# Mutations of a minibinder against a DUF924-domain protein

The target was a DUF924-domain-containing protein from Pleosporales, or possibly one domain of it. Its binding site was mostly helical, with some flanking loops, and mixed hydrophobic with charged side chains.

Target sequence: MLTRLAIRTPLRFLTSSLYLYSIRAPISQRTISTSSAFKLDPSLFNHTLYDRVISTWFPGVDTSGQELDMSVVKRWFMATPAERVALDTQCREAFSPALEAIGPDKYPDATARPFLDELHRIAERTGDVNSEEAAWTALSMTLLLDQIPRNIYRTNSGLQLVYNHYDRIAMHLVRTLLSSESPISRPDLHPVFRLSSPHRMWFYMPLIHSEDVADHDVVNGIVYELEKEVASLEGYKGTKMFIEGSNKSAREHRDILDRFGRYPHRNGALERDSTEEEKRFLEEGGATFGVAQEKKEAAL

Starting binder, 76 residues: DEEELLKKFLKKIEKIIKKFIRQLKKADPNDEMEIESIIANFNFEVAKALFVFRFDVNGGSFDDDDDDFAAFFSSN

Modelled complex:
Amino acid sequence: MLTRLAIRTPLRFLTSSLYLYSIRAPISQRTISTSSAFKLDPSLFNHTLYDRVISTWFPGVDTSGQELDMSVVKRWFMATPAERVALDTQCREAFSPALEAIGPDKYPDATARPFLDELHRIAERTGDVNSEEAAWTALSMTLLLDQIPRNIYRTNSGLQLVYNHYDRIAMHLVRTLLSSESPISRPDLHPVFRLSSPHRMWFYMPLIHSEDVADHDVVNGIVYELEKEVASLEGYKGTKMFIEGSNKSAREHRDILDRFGRYPHRNGALERDSTEEEKRFLEEGGATFGVAQEKKEAAL
Amino acid sequence: DEEELLKKFLKKIEKIIKKFIRQLKKADPNDEMEIESIIANFNFEVAKALFVFRFDVNGGSFDDDDDDFAAFFSSN
Repeated sequence: MLTRLAIRTPLRFLTSSLYLYSIRAPISQRTISTSSAFKLDPSLFNHTLYDRVISTWFPGVDTSGQELDMSVVKRWFMATPAERVALDTQCREAFSPALEAIGPDKYPDATARPFLDELHRIAERTGDVNSEEAAWTALSMTLLLDQIPRNIYRTNSGLQLVYNHYDRIAMHLVRTLLSSESPISRPDLHPVFRLSSPHRMWFYMPLIHSEDVADHDVVNGIVYELEKEVASLEGYKGTKMFIEGSNKSAREHRDILDRFGRYPHRNGALERDSTEEEKRFLEEGGATFGVAQEKKEAAL
Repeated sequence: DEEELLKKFLKKIEKIIKKFIRQLKKADPNDEMEIESIIANFNFEVAKALFVFRFDVNGGSFDDDDDDFAAFFSSN
């Protein structure tokens, strides 16, 4: 079956705005007092949880970047129905208690601050803001907030939790981690996986999920520098292949935002009325990214 | 070089199609989950073969204007 629809906008033309955005908009300008509100339960949010996220998401995946494990790519993006149900079940059993503990009923204004504070404490304990433990923990937190909710919450009401609550926390986390306000060194640049794009690119996924094109510009700038780095290297076929695939996906996401200013595939879950152009896009097989489009309540 | 890559790709596609047909012939037509899995596995193997072929033909370089593969790494 032929792949649908073209990407129009070259990524390279947007890189300079990424640096200006990242420099000019520090998260620390917020003055929210949370003295009694939001903190992580250490019986749930601990080293065991974070290790479980990594082992669940990267079973047997090394960090060399030399070859691409296509079985893990299948697991993430092209699973059979049975494989998808199995991974979703594993995610619910392992991670639902942690996600529910920080859910919008308890913490409607949750931010990434407790996660950033935990990363800061790891850096203090290890004496190293560029510690490998901090980098892995940051990756675990990113997946827990951005990807794991997508495996658990597949109904329209569940997707409202994803788009309105967990995505907001994930975006705050990675915007901060990729900025000068980070409590640790850039975890995506840590030597343990700097040249393993199957690990590294997950740090950028919360920004690709954003409907704000400034977030996409940040990713474009980072990936442009990564592409330059790996182009000068012999080997790293796995890293090069995954970058190419991720870039095509990122271009598809960006073209939709350039065209509509938002993701039409989310309209059902968010109870947003589709424009006539958006309806036509969706009817013509436009990208839905695995989100059911038929009817809001019939999507089970 | 390119011709050799194309021959390997077409031979891989032939094997994938033969396996797909064999699996469909053996499957219980009333087992919807089994049929969907066979189709999903077929789609994955084709996508993988095409991706590897396109990457190898391009010498491992990125092509800014190539939009044929946009869906393969679609994020949830």

The binder met the site with its second helix and a C-terminal loop. All structures and effects described here came from computational prediction, and none was measured. Each trial was compared with the current lead, initially the starting binder. Mutations always refer to the binder.

## The C-terminal loop and the neighboring helix

In trial 1, F62L left predicted affinity essentially unchanged. The phenylalanine had rested against target E244, and the leucine reached both E244 and K248. An aromatic ring appeared unnecessary here, but the mutation was not carried forward.

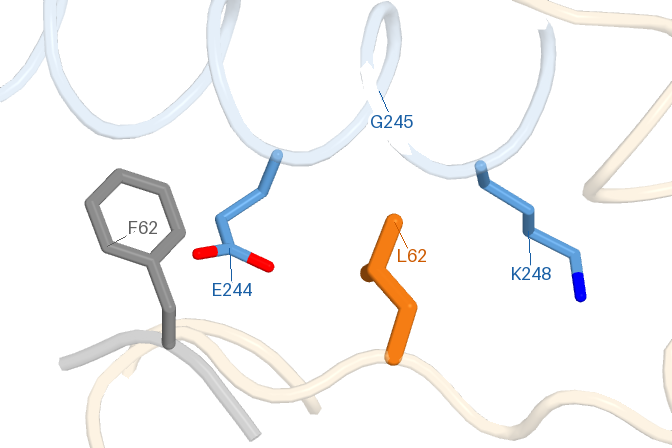
F62L near target E244, G245 and K248, with the old binder overlaid on the new pose, the old side chain gray, the new one orange and target residues blue. These views use one predicted model apiece and draw its polar contacts as dashes; some don't hold up in repeat predictions, and the text doesn't count them.

Trial 2 combined E36D, A40Y, K48E and F62A, and predicted binding was weaker. Y40 extended beyond the alanine's contact with target T80, packing on M78 and A79 and hydrogen-bonding to their backbone. E48 still met target M70, but the shorter D36 and A62 lost their contacts with target P81 and E244, respectively. Binder M33, A47 and A70 also came away from the target. These losses may have outweighed the tyrosine's gains, and the set was dropped.

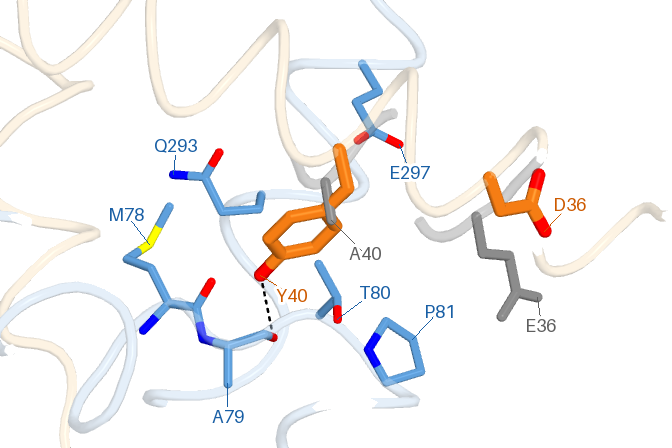
A40Y and E36D with target M78, A79, T80, P81, Q293 and E297.

Predicted affinity decreased in trial 3, with D64Q and D67F. The aspartates had only grazed target R251 and K248, respectively. Q64 formed a hydrogen bond to R251, while F67 found no stable partner. Removing negative charge near basic residues may have been costly, and neither mutation was kept.

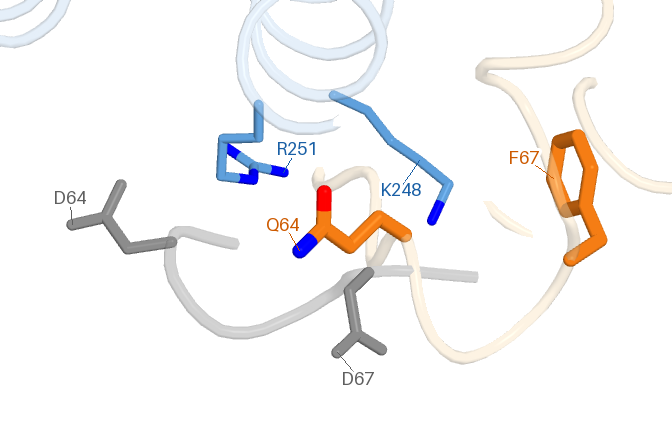
D64Q and D67F with target K248 and R251, the old binder overlaid on the new pose.

F62Y and F72L, paired in trial 4, were computed to be favorable. Y62 added target K248 to the existing contact with E244. L72 occupied the same hydrophobic patch as the phenylalanine, formed by target M70, V73 and M78, and binder F51 newly reached target G245. The smaller leucine may have let the binder settle closer, although the two effects were not separated. This design became the current lead.

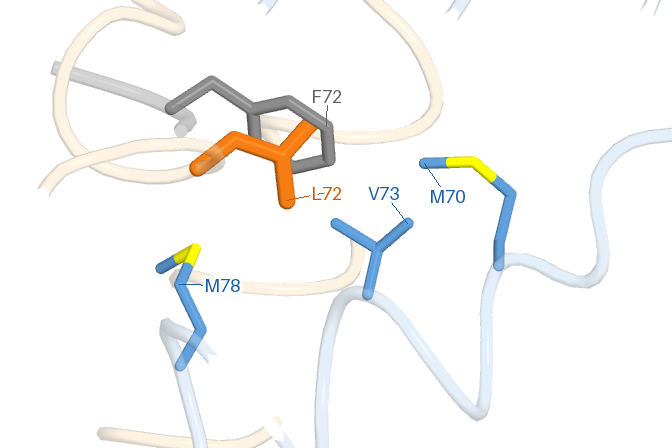
F72L against target M70, V73 and M78.

Trial 5, F69I, made no appreciable difference to predicted binding and was not adopted. The isoleucine lost the ring's packing on target K248, which binder A70 took up, perhaps in compensation. Binder A47, F51 and F55 also shed contacts without evident cost.

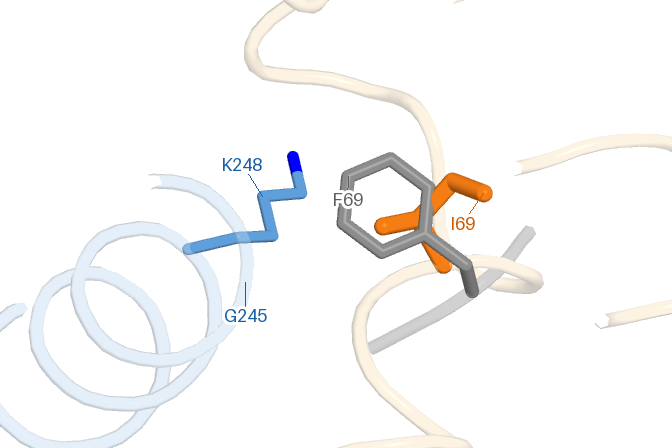
F69I near target G245 and K248.

F55Y and D67Y gave weaker predicted binding in trial 6 and were discarded. F55 had lain across target K237, K240, M241 and E244, and the tyrosine lost E244. Y67 merely brushed target E244 and K248, where the aspartate had made no lasting contact. Binder F51 and Y62 lost some packing, and N76 lost its hydrogen bond to target R150. A hydroxyl may fit poorly among the nonpolar stems around position 55, but D67Y could equally have been responsible.

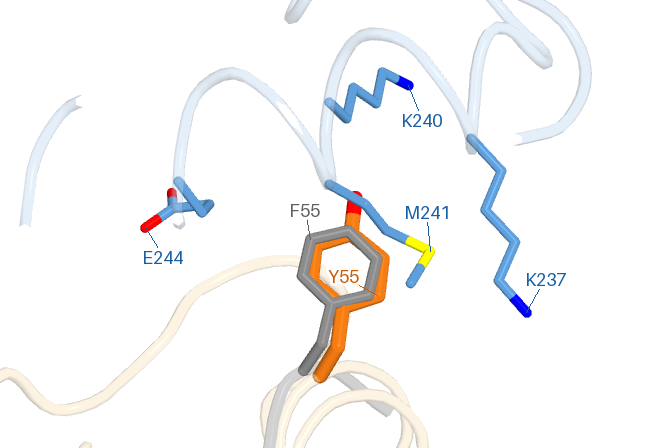
F55Y with target K237, K240, M241 and E244.

## The second helix and the loop at position 62

In trial 7, S37N increased predicted affinity. In the current lead, the serine had only skimmed target T80, P81 and A82. The asparagine packed on T80 and hydrogen-bonded to the backbone of A82, suggesting that its longer polar side chain reached a partner that serine could not. The mutation joined the current lead.

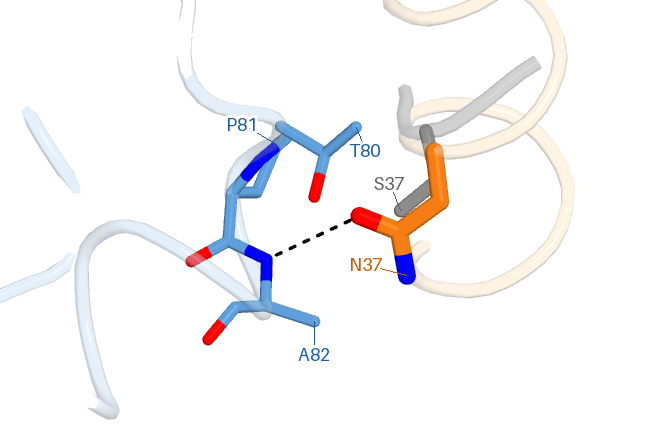
S37N beside target T80, P81 and A82.

Trial 8 introduced F44L, which was computed to be strongly unfavorable and was rejected. F44 had packed among target M70, K74 and M78. The leucine variant could not be placed reliably on the target, so its contacts were unknown. The broad ring probably served as an anchor that a smaller aliphatic group could not replace.

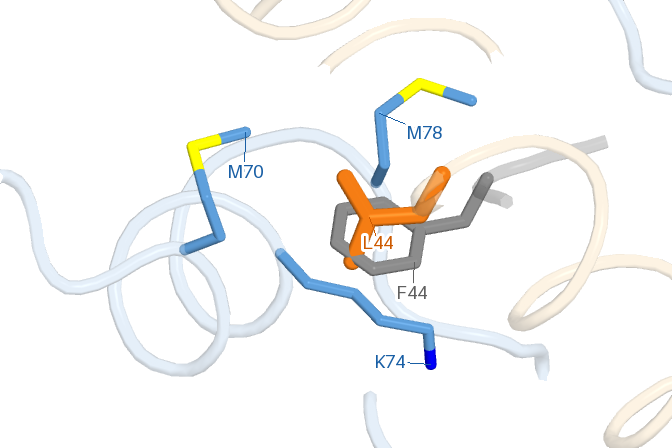
F44L with target M70, K74 and M78.

With Y62L in trial 9, predicted binding stayed about the same. The tyrosine by then made only a glancing contact with target K248, whereas the leucine packed on E244. As in trial 1, the position seemed tolerant of different bulky side chains, and the current lead was retained.

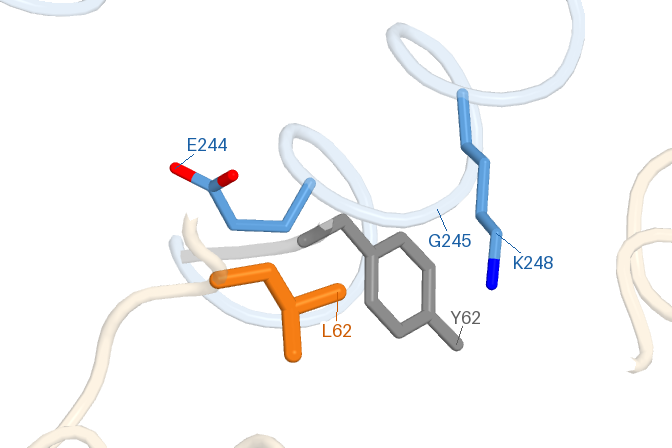
Y62L near target E244, G245 and K248.

## Contacts around target P81, F77 and H209

Predicted affinity decreased sharply in trial 10, which combined N37M, A40T, L72M and F73M. M37 and T40 both still touched target T80, but methionine could not reproduce the hydrogen bond to A82. M72 gave up the leucine's packing on target M70, V73 and M78, and only grazed V73 and F77. M73 kept target F77, F242 and a backbone hydrogen bond to S249, but exchanged V73 and G245 for S246. Flexible methionines may have filled this hydrophobic surface less well, though no single mutation could be blamed. None was kept.

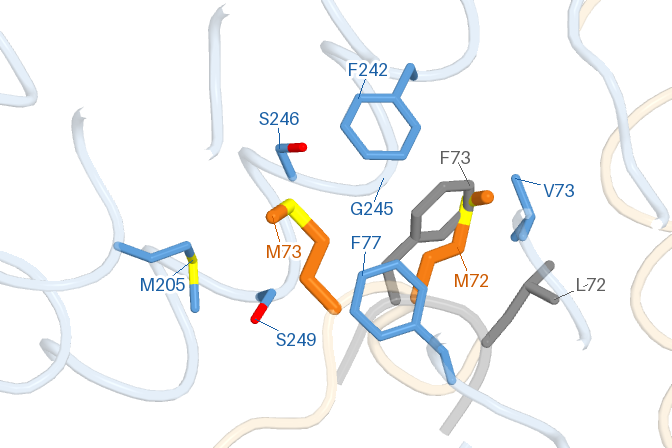
F73M and L72M with target V73, F77, M205, F242, G245, S246 and S249.

E36L, in trial 11, was computed to be neutral and was left out. Glutamate and leucine alike made marginal contact with target P81, consistent with a peripheral position.

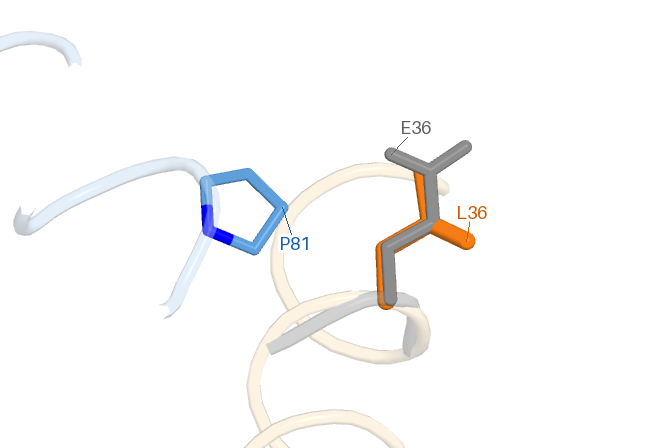
E36L near target P81.

Trial 12 brought together I21E, M33F, Y62L and S75I, and predicted binding was stronger. S75 had touched target M205 and hydrogen-bonded to H209. The larger, nonpolar I75 packed on target M205, H209, S249 and H253, and its backbone hydrogen-bonded to the last two. F33 covered target A82 as well as P81, and binder N37 gained a hydrogen bond to target T80. L62 packed on target E244 and bonded to it through its own backbone, while position 21, in the first helix, stayed off the interface. Fuller packing at 33 and 75 was a plausible explanation, but neither was tested alone. All four mutations entered the current lead.

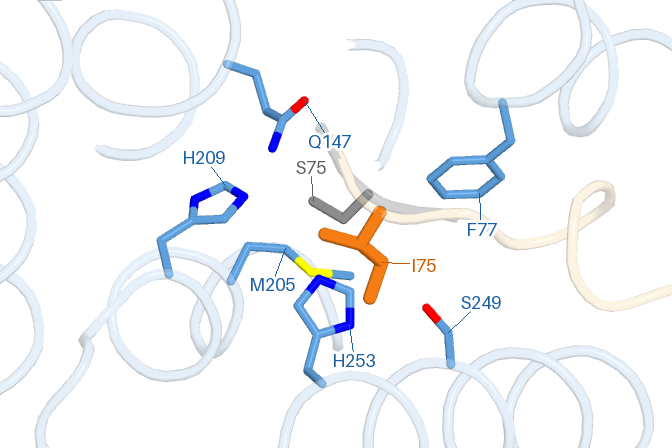
S75I with target F77, Q147, M205, H209, S249 and H253.

## Contacts around target K248, K74 and M241

Predicted affinity hardly moved with F69V in trial 13, and the mutation was not retained. The valine kept only a trace of the ring's contact with target K248, and binder D67 came near the like-charged target E252. Together with F69I, this suggested that the ring contributed little.

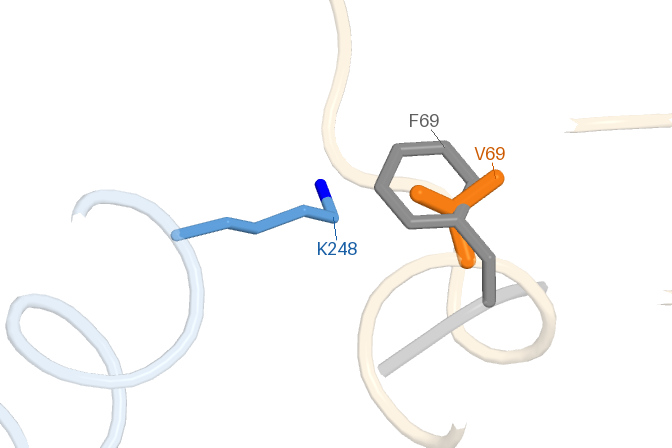
F69V near target K248.

In trial 14, N41D and F51L were computed to be unfavorable and were set aside. D41 turned a hydrogen bond with target K74 into a salt bridge, but also lay near the negative target E83. L51 kept target M241 and added M70, while binder F55 lost its packing on target E244 and L62 its hydrogen bond to that residue. Charge repulsion, loss of the ring, or both could have accounted for the result.

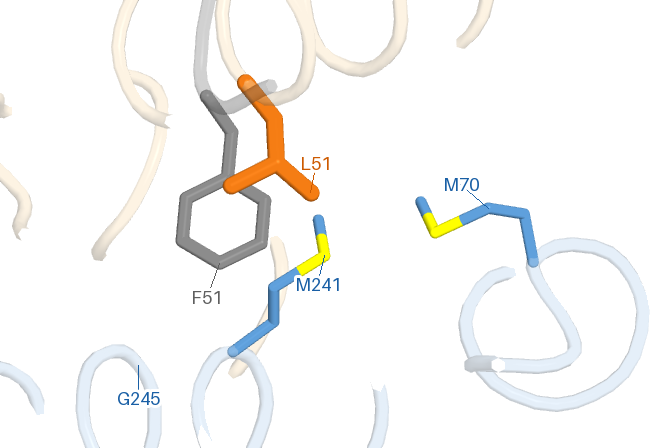
F51L with target M70, M241 and G245.

## The resulting interface

The best design came from trial 12 and differed from the start by I21E, M33F, S37N, F62L, F72L and S75I. Its predicted binding was much stronger than the starting binder's, and its interface was modelled with confidence.

Final sequence: DEEELLKKFLKKIEKIIKKFERQLKKADPNDEFEIENIIANFNFEVAKALFVFRFDVNGGSLDDDDDDFAALFSIN

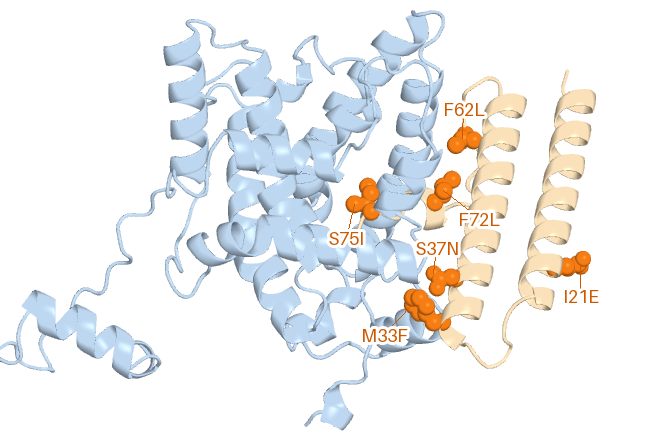
The final complex, with the target pale blue, the binder pale orange and side chains that differ from the start as orange spheres.

The predictions favored a hydrophobic center bordered by polar contacts. The clearest single-mutation evidence supported phenylalanine at binder position 44, against target M70, K74 and M78, and asparagine at 37, bonding to the target's T80–A82 segment. Combined mutations supported leucine at 72 and phenylalanine at 73 around target V73, phenylalanines at 51 and 55 on M241, phenylalanine at 33 on P81, and isoleucine at 75 near H209. Binder D56 and D67 formed modelled salt bridges with target K237 and K248, while positions 36, 62 and 69 tolerated some substitution.

Above all, the predictions argued against shrinking F44 to leucine. More tentatively, they disfavored methionines at 37, 72 and 73, replacing the loop aspartates at 64 and 67, and a negative charge at 41, close to target E83.